# Side-chain swaps in an antibody Fv against a tail fiber assembly protein

The starting design is an antibody Fv, a pair of heavy and light variable domains, with no reliably predicted way of sitting on its target, a tail fiber assembly protein from Enterobacterales. All structures and outcomes here come from computation rather than laboratory measurement.

Target: MMKYLYVNNLAYPYELKSLYVEKGEWPEEKGVDIDEVIFREYFYDTPPEGKYRCVGEDGLPAWVDIPPPTREEQIG

Starting design: VH: QVQLVQSGAEVKKPGASVKVSCKASGYTLRYYLIHWVRQAPGQGLEWMGYIDSQNGITKYNEKFKGKATMTSDTSASTAYMELSSLRSDDTAVYYCARPYLGRYGGLAYWGQGTTVTVSS VL: DIVMTQSPSTLSASVGDRVTITCKASQSVLFMLAWYQQKPGKAPKLLISDASRLQSGVPSRFSGSGSGTEFTLTISSLQPDDFATYFCQQDVFLPETFGQGTKLEIK

Predicted starting complex, target first:
């Protein structure tokens, strides 16, 4: 059962959609629906070492390696 | 080990501004939100907003729009919050904090707090 | 804004007591409720996330329960280190909001 809308690397619970809509805070962008299992992995459980959550190519959450700082980021 | 270290206490006169810093270590600032929370003397906690360091997007509690400006400098691993047009009721401890994951799951890591005192 | 109401505002208890603090949300926040402990002069410490998920390094005498609009924090056998102020917080709606706090005092 799909319980969340995933868009812009955030998850929005459908159970509260009407309240989000009332506040004008339900996202208008197209996203993908995710179930409780996917939500738990990416928003609840500890991330894999050295990884952060991002939007994957299929629009689902994915774990990616944290890149080392670039020269510009190191210099400032 | 994730650490957030804030700048030291500030004493300001009404009408001045102050910029509080929050230096992150033990993780890469760009990939996590930084929240700001205030606590007036003897009072509870009040959420002020957050900044997404990856893209500079901010969300403010409406109460603090125009008062607070949140920025980040990912090359210095530091988030900032500037308070403008200070008044005596801006006297509080200001905390930076980071959630464990994304936006949800509570604020797992907290800075030590920065006391801002506004007095004439 | 979601109003988070804690009860009691102050609780007096003795070492070894079982204590329960409640938090009521003005509308449903599902399971997205956190509990914090704060001692004077210190930053808040996250104890419980997602209503019942005990944080690493937090003693097992702390537990949380509830969903929707009503939540509880329970300390099964109070220890001297537990005298502090406790806050609940919802983070599902913006602005995020905290309860007004519950001060747990030694009897």
């Amino acid at each position: 059962m799909m319980k969340y809308l995933y868009v812009n690397n955030l998850a929005y619970p459908y159970e509260l959609k009407s309240l989000y809509v009332e506040k004008g805070e339900w996202p208008e962008e197209k996203g993908v629906d995710i179930d409780e299992v996917i939500f738990r992995e990416y928003f609840y459980d500890t991330p894999p070492e050295g990884k952060y959550r991002c939007v994957g190519e299929d629009g689902l959450p994915a774990w990616v390696d944290i890149p080392p700082p670039t020269r510009e980021e190191q210099i400032g | 080990q994730v650490q957030l270290v804030q700048s030291g206490a500030e004493v300001k006169k009404p009408g001045a501004s102050v910029k509080v810093s929050c230096k992150a270590s033990g993780y890469t600032l760009r990939y996590y939100l930084i929240h700001w929370v205030r606590q007036a003397p003897g009072q509870g906690l009040e959420w002020m907003g957050y900044i997404d360091s990856q893209n500079g997007i901010t969300k403010y509690n409406e109460k603090f729009k125009g008062k607070a400006t949140m920025t980040s400098d990912t090359s210095a691993s530091t988030a900032y919050m500037e308070l403008s047009s200070l008044r005596s009721d801006d006297t509080a401890v200001y905390y930076c904090a980071r959630p464990y994951l994304g936006r949800y799951g509570g604020l797992a890591y907290w800075g030590q707090g920065t006391t801002v005192t506004v007095s004439s | 804004d979601i109003v988070m109401t804690q009860s009691p505002s102050t609780l007096s208890a003795s070492v070894g007591d079982r204590v329960t603090i409640t938090c009521k949300a003005s509308q449903s926040v599902l399971f997205m409720l956190a509990w914090y402990q704060q001692k004077p002069g210190k930053a808040p410490k996250l104890l419980i996330s997602d209503a019942s998920r005990l944080q690493s390094g937090v003693p097992s005498r702390f537990s949380g329960s509830g969903s929707g609009t009503e939540f509880t924090l329970t300390i099964s056998s109070l220890q001297p280190d537990d005298f502090a102020t406790y806050f609940c917080q919802q983070d599902v709606f913006l602005p995020e909001t905290f309860g007004q706090g519950t001060k747990l005092e030694i009897k």

Residues are numbered sequentially along each chain, and those labelled heavy or light belong to the antibody. Each step is compared with the parent sequence, meaning the best design up to that point.

## Step 1: light p.Leu30Asn

Light p.Leu30Asn ranks worse, so leucine stays. The swap puts a polar amide in place of a similarly sized hydrophobic side chain in CDR-L1. Neither version has a dependable placement on the target, so contacts cannot explain the difference.

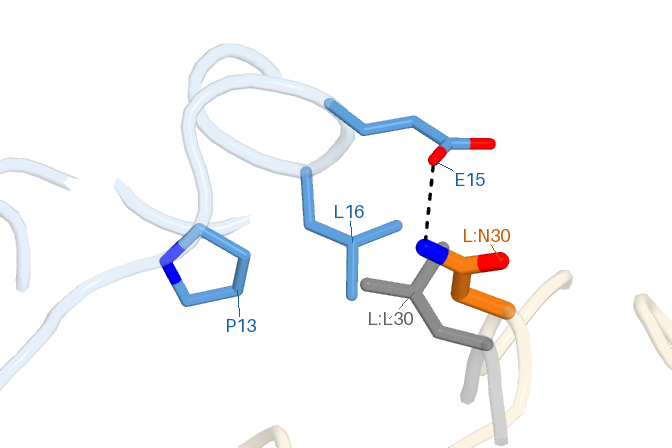
Light p.Leu30Asn, with the old side chain gray, the new one orange, and target Pro13, Glu15 and Leu16 blue. Only one of the repeated predictions is pictured each time, with dashes for its possible hydrogen bonds; some don't hold up in repeat predictions, and the text doesn't count them.

## Step 2: heavy p.Tyr104Gln

Heavy p.Tyr104Gln ranks better and is carried forward. The Fv now has a defined placement, in which this CDR-H3 glutamine rests against target Leu10 and hydrogen-bonds to the backbone of target Ala11. A slim, flexible amide may fit where an aromatic ring is awkward, although there are no trustworthy tyrosine contacts to compare.

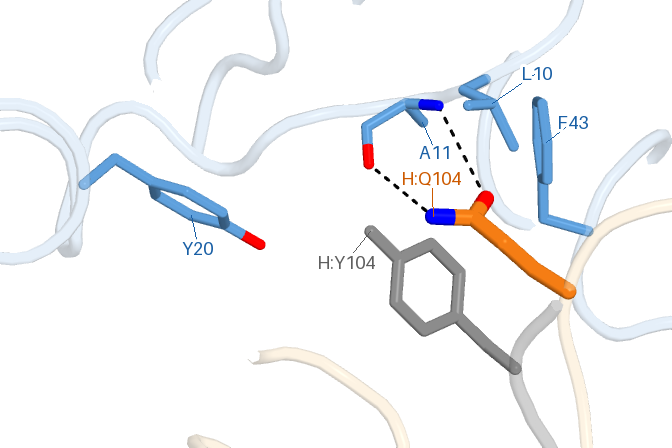
Heavy p.Tyr104Gln with target Leu10, Ala11, Tyr20 and Phe43.

## Step 3: heavy p.Leu101Phe / light p.Arg53Ser

Together, these swaps rank far worse and are dropped. In the parent sequence, heavy Leu101 in CDR-H3 lies against target Phe43 and Pro47, while its backbone hydrogen-bonds to target Arg53. Light Arg53 in CDR-L2 leans on target Tyr44 and hydrogen-bonds to that residue's backbone and to target Thr46. The variant has no reliable placement. Crowding by phenylalanine or serine's short reach could be responsible, and this step cannot separate them.

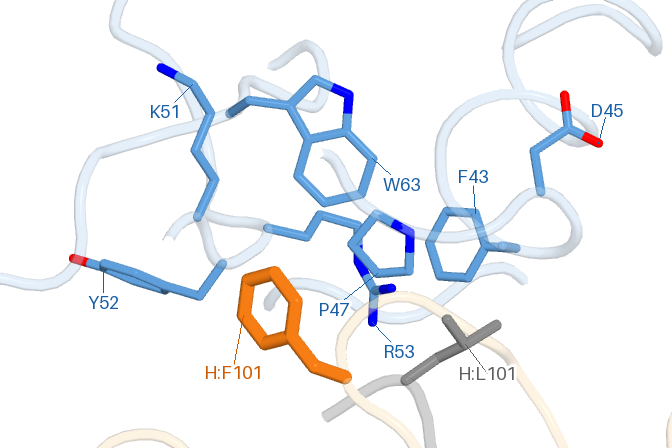
Heavy p.Leu101Phe laid onto the earlier design's pose, with target residues including Phe43, Pro47 and Arg53.

## Step 4: light p.Arg53Tyr

On its own, light p.Arg53Tyr ranks far worse, and arginine remains. The placement again becomes uncertain. Tyrosine could in principle stack on target Tyr44, but its rigid ring and single hydroxyl probably cannot reproduce arginine's bonds to both target Thr46 and the Tyr44 backbone.

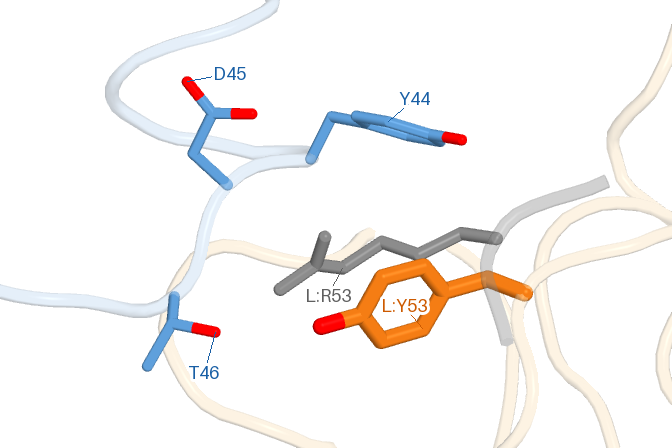
Light p.Arg53Tyr with target Tyr44, Asp45 and Thr46.

## Step 5: heavy p.Thr28Ser / light p.Leu30Gly

This pair ranks far worse and is discarded. Heavy Thr28 in CDR-H1 only grazes target Ile66 and Pro67, whereas light Leu30 nestles against target Pro13, Glu15 and Leu16. With both shortened, the Fv has no settled position. Losing leucine's packing seems the likelier cause, but neither swap is tested alone.

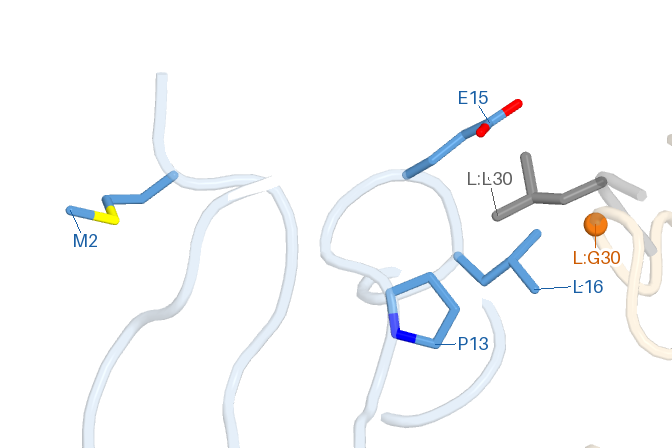
Light p.Leu30Gly with target Met2, Pro13, Glu15 and Leu16.

## Step 6: heavy p.Gly102Asn / light p.Met32Phe

The double swap ranks better and becomes the parent sequence. Heavy Gly102 has no consistent contact, but asparagine there hydrogen-bonds to target Tyr52 and, through its own backbone, to target Arg53. In CDR-L1, phenylalanine keeps methionine's contact with target Pro13 and adds target Phe39, a natural partner for an aromatic ring. Either swap or both may account for the gain.

Elsewhere, heavy Tyr31 gains packing against target Ile66. Heavy Tyr100 leaves target Pro47, heavy Leu101 loses its backbone bond to target Arg53, and light Val92 stops packing against target Tyr20.

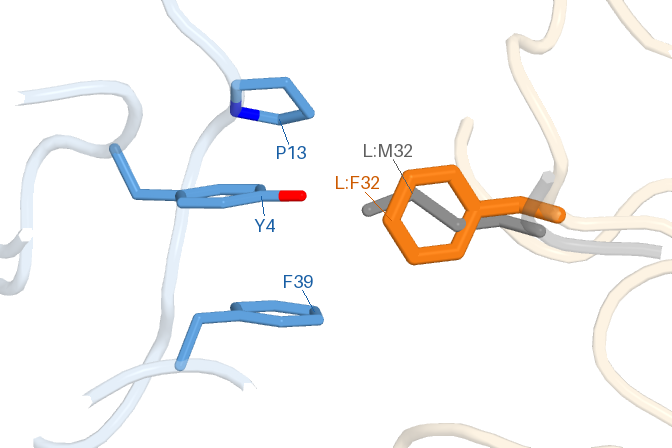
Light p.Met32Phe with target Tyr4, Pro13 and Phe39.

## Step 7: heavy p.Leu101Val / heavy p.Asn102Trp

With these neighbouring swaps the design ranks worse, so neither is kept. Leucine reaches target Phe43, Tyr44 and Pro47, but the shorter valine touches only Pro47. Tryptophan exchanges the hydrogen bonds with target Tyr52 and Arg53 for contact with target Leu10. Both losses could contribute.

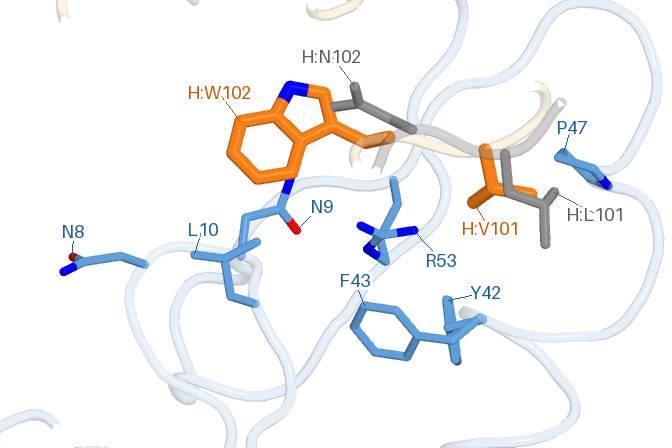
Heavy p.Leu101Val / heavy p.Asn102Trp with target residues including Leu10, Phe43, Pro47 and Arg53.

## Step 8: light p.Arg53Pro

Light p.Arg53Pro ranks far worse and is rejected. Proline still touches target Tyr44, but the hydrogen bonds to its backbone and to target Thr46 disappear. As with tyrosine, the result suggests that a packing surface alone is insufficient here, though proline may also strain the loop.

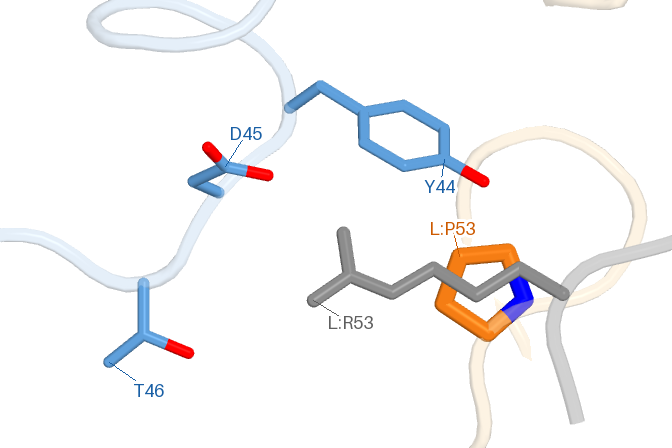
Light p.Arg53Pro with target Tyr44, Asp45 and Thr46.

## Step 9: light p.Leu30Asn

Repeated in the current parent sequence, light p.Leu30Asn ranks far worse, and leucine stays. Asparagine keeps contact with target Leu16 and hydrogen-bonds to target Glu15, but gives up packing against Pro13 and Glu15. Heavy Gln104 meanwhile gains contact with target Phe43. A new hydrogen bond must compete with water, and here it apparently fails to repay the lost nonpolar contact.

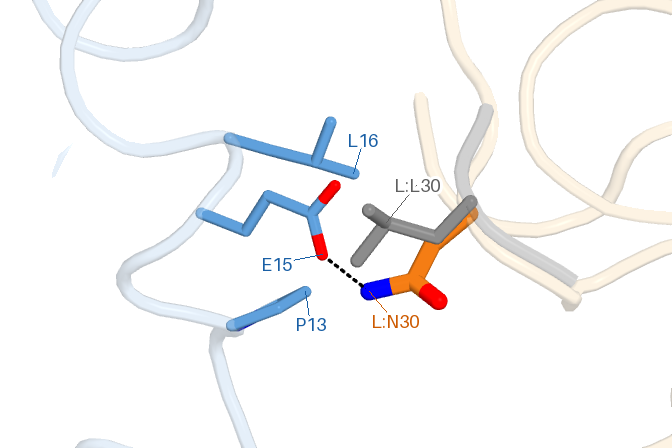
Light p.Leu30Asn with target Pro13, Glu15 and Leu16.

## Step 10: heavy p.Tyr100Arg

Heavy p.Tyr100Arg earns a better rank and joins the parent sequence. At this CDR-H3 position, tyrosine's hydrogen bond to target Thr46 gives way to one from arginine to the target Tyr44 backbone. Heavy Asn102 also gains a bond to the target Arg53 backbone. Arginine is a long, flexible donor, which plausibly helps it reach a backbone carbonyl.

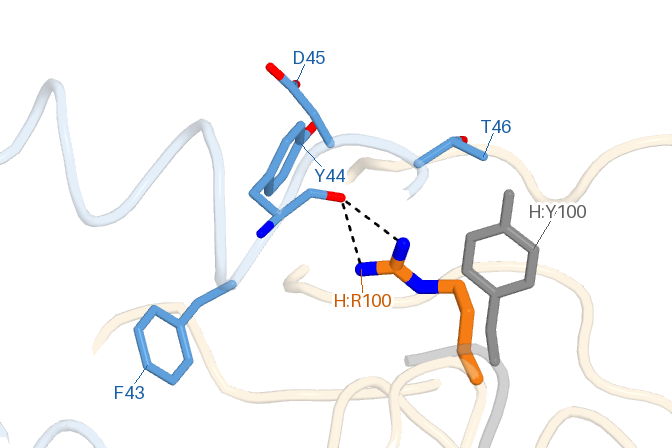
Heavy p.Tyr100Arg with target Phe43, Tyr44, Asp45 and Thr46.

## Step 11: light p.Val92Trp

Light p.Val92Trp comes out far worse and is dropped. In CDR-L3, valine fits against target Pro13 and Leu16, with its backbone bonded to target Tyr20. Tryptophan touches target Ala11, Pro13 and Phe39 and also bonds to Tyr20, but loses Leu16. Light Arg53 loses its bond to the target Tyr44 backbone too, suggesting that the bulky ring shifts the wider interface.

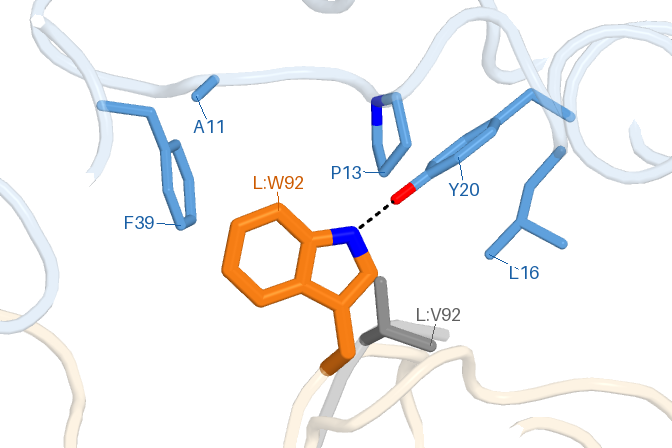
Light p.Val92Trp with target Ala11, Pro13, Leu16, Tyr20 and Phe39.

## Step 12: heavy p.Tyr32Phe

Heavy p.Tyr32Phe leaves the rank essentially unchanged, and the parent sequence stands. This CDR-H1 tyrosine only brushes target Ile66, and phenylalanine makes no lasting contact. The hydroxyl seems to matter little at this edge of the interface.

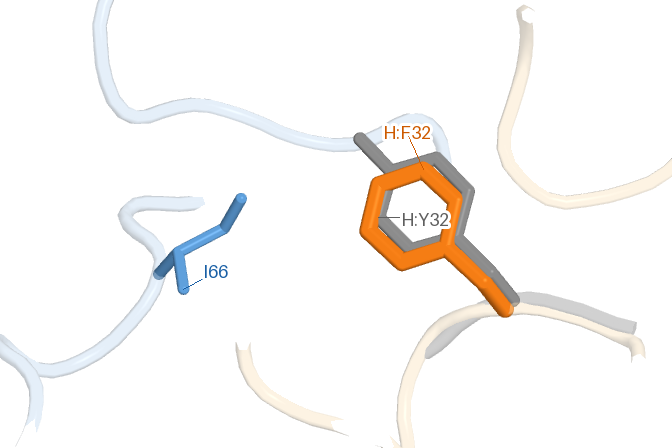
Heavy p.Tyr32Phe with target Ile66.

## Step 13: heavy p.Arg103Lys

Heavy p.Arg103Lys ranks about level and is not adopted. Both side chains extend from CDR-H3 to lie against target Asn9 and Leu10. Either long, positively charged residue appears able to supply this contact.

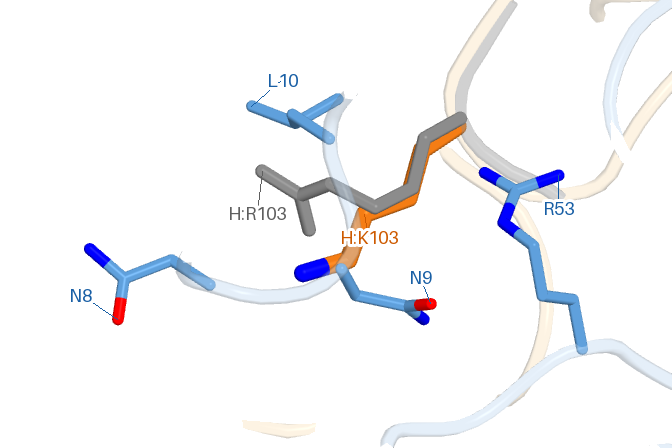
Heavy p.Arg103Lys with target Asn8, Asn9, Leu10 and Arg53.

## Step 14: heavy p.Arg100Val

With heavy p.Arg100Val the design ranks worse, so arginine stays. The bond to the target Tyr44 backbone vanishes, and valine finds no stable contact. Unlike tyrosine or arginine, its short side chain cannot donate a hydrogen bond, which probably explains the decline.

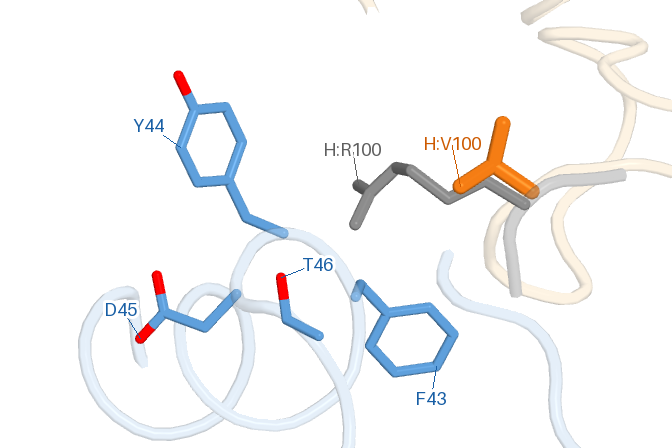
Heavy p.Arg100Val with target Phe43, Tyr44, Asp45 and Thr46.

## Step 15: light p.Phe31Trp / light p.Phe32Leu

These CDR-L1 swaps rank far worse, and both phenylalanines remain. Light Trp31 keeps the contact with target Phe39 and adds target Tyr4. Light Leu32, however, loses the ring's hold on target Pro13 and Phe39, and light Val92 also leaves Pro13. Uncovering that nonpolar patch is a plausible cause, although tryptophan's bulk may share the blame.

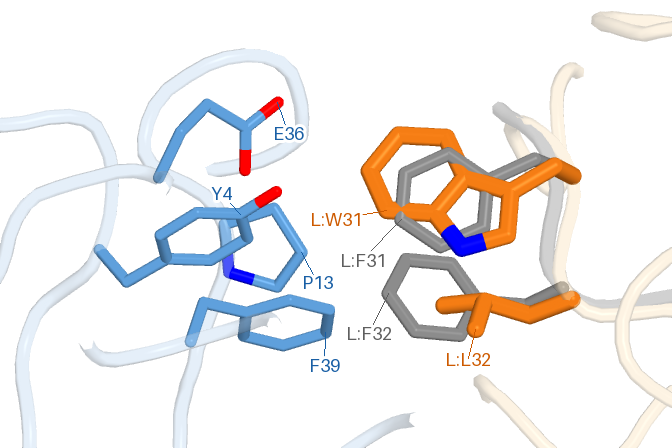
Light p.Phe31Trp / light p.Phe32Leu with target Tyr4, Pro13, Glu36 and Phe39.

## Step 16: heavy p.Leu101Ile

Heavy p.Leu101Ile roughly ties with the parent sequence, which is retained. Isoleucine preserves packing against target Phe43 and Pro47 and adds Tyr44. Heavy Arg103 trades target Leu10 for packing against target Phe43 and a bond to its backbone. Heavy Asn102 now bonds to target Arg53 through its own backbone, losing its bond to the target's backbone. These rearrangements appear to balance out.

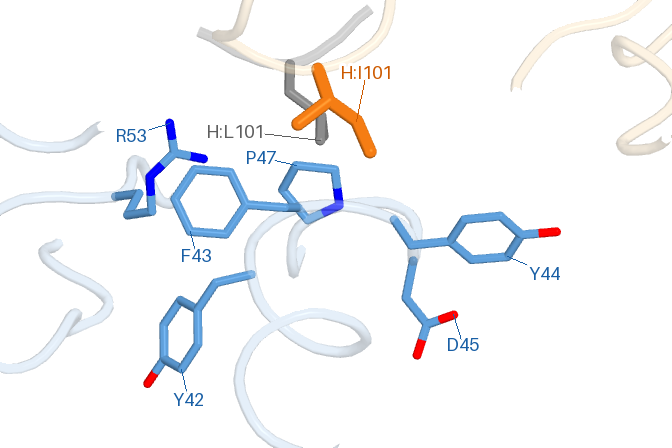
Heavy p.Leu101Ile with target residues including Phe43, Tyr44, Pro47 and Arg53.

## Step 17: light p.Phe93Pro

Light p.Phe93Pro ranks worse and is set aside. The CDR-L3 phenylalanine spans target Leu16, Leu19, Tyr20 and Lys23, whereas proline reaches only Leu19, which light Gln27 no longer touches. Light Asp1 gains a salt bridge to target Lys23, and light Val92 gains packing against target Tyr20, but these apparently cannot replace the ring's broad coverage.

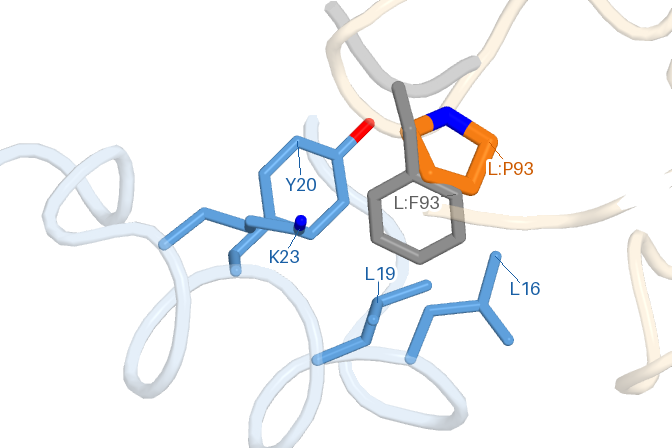
Light p.Phe93Pro with target Leu16, Leu19, Tyr20 and Lys23.

## The resulting design

The best design is the parent sequence from step 10, carrying heavy p.Tyr100Arg / heavy p.Gly102Asn / heavy p.Tyr104Gln / light p.Met32Phe. It ranks far better than the start, and its interface is predicted with moderate confidence.

Final design: VH: QVQLVQSGAEVKKPGASVKVSCKASGYTLRYYLIHWVRQAPGQGLEWMGYIDSQNGITKYNEKFKGKATMTSDTSASTAYMELSSLRSDDTAVYYCARPRLNRQGGLAYWGQGTTVTVSS VL: DIVMTQSPSTLSASVGDRVTITCKASQSVLFFLAWYQQKPGKAPKLLISDASRLQSGVPSRFSGSGSGTEFTLTISSLQPDDFATYFCQQDVFLPETFGQGTKLEIK

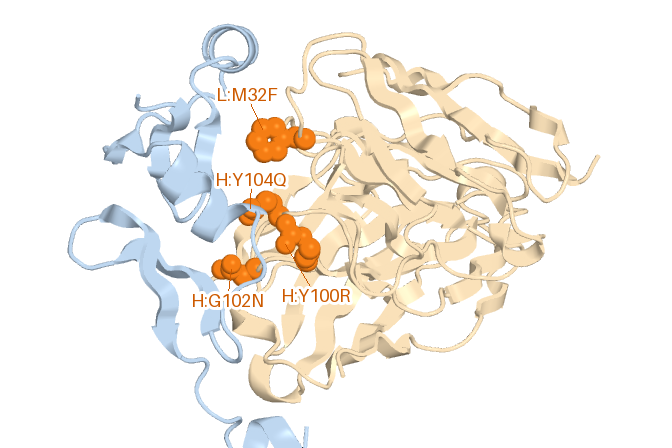
The whole final complex, with the target pale blue, the binder pale orange and side chains that differ from the start as orange spheres.

## What this target wants from a binder

In the light chain, the predictions favor well-fitted nonpolar side chains. Light Leu30 and Val92 cover target Pro13 and Leu16, light Phe31 and Phe32 meet target Phe39, and light Phe93 lies along the target helix bearing Leu19, Tyr20 and Lys23.

Around target Tyr44, they favor long hydrogen-bond donors, with light Arg53 and heavy Arg100 both reaching its backbone. Heavy position 101 accepts leucine or isoleucine against target Phe43 and Pro47. Amides appear to suit heavy positions 102 and 104, though Asn102 is never tested alone. In the final model both bond to target Arg53, and heavy Gln104 rests on target Phe43. Heavy positions 32 and 103 tolerate the conservative swaps tried.

The predictions argue against replacing light Arg53, making light Leu30 polar, enlarging light Val92 to tryptophan, exchanging light Phe93 for proline, or shortening heavy Arg100 to valine. Extra contacts do not reliably improve predicted binding when they cost established packing or hydrogen bonds.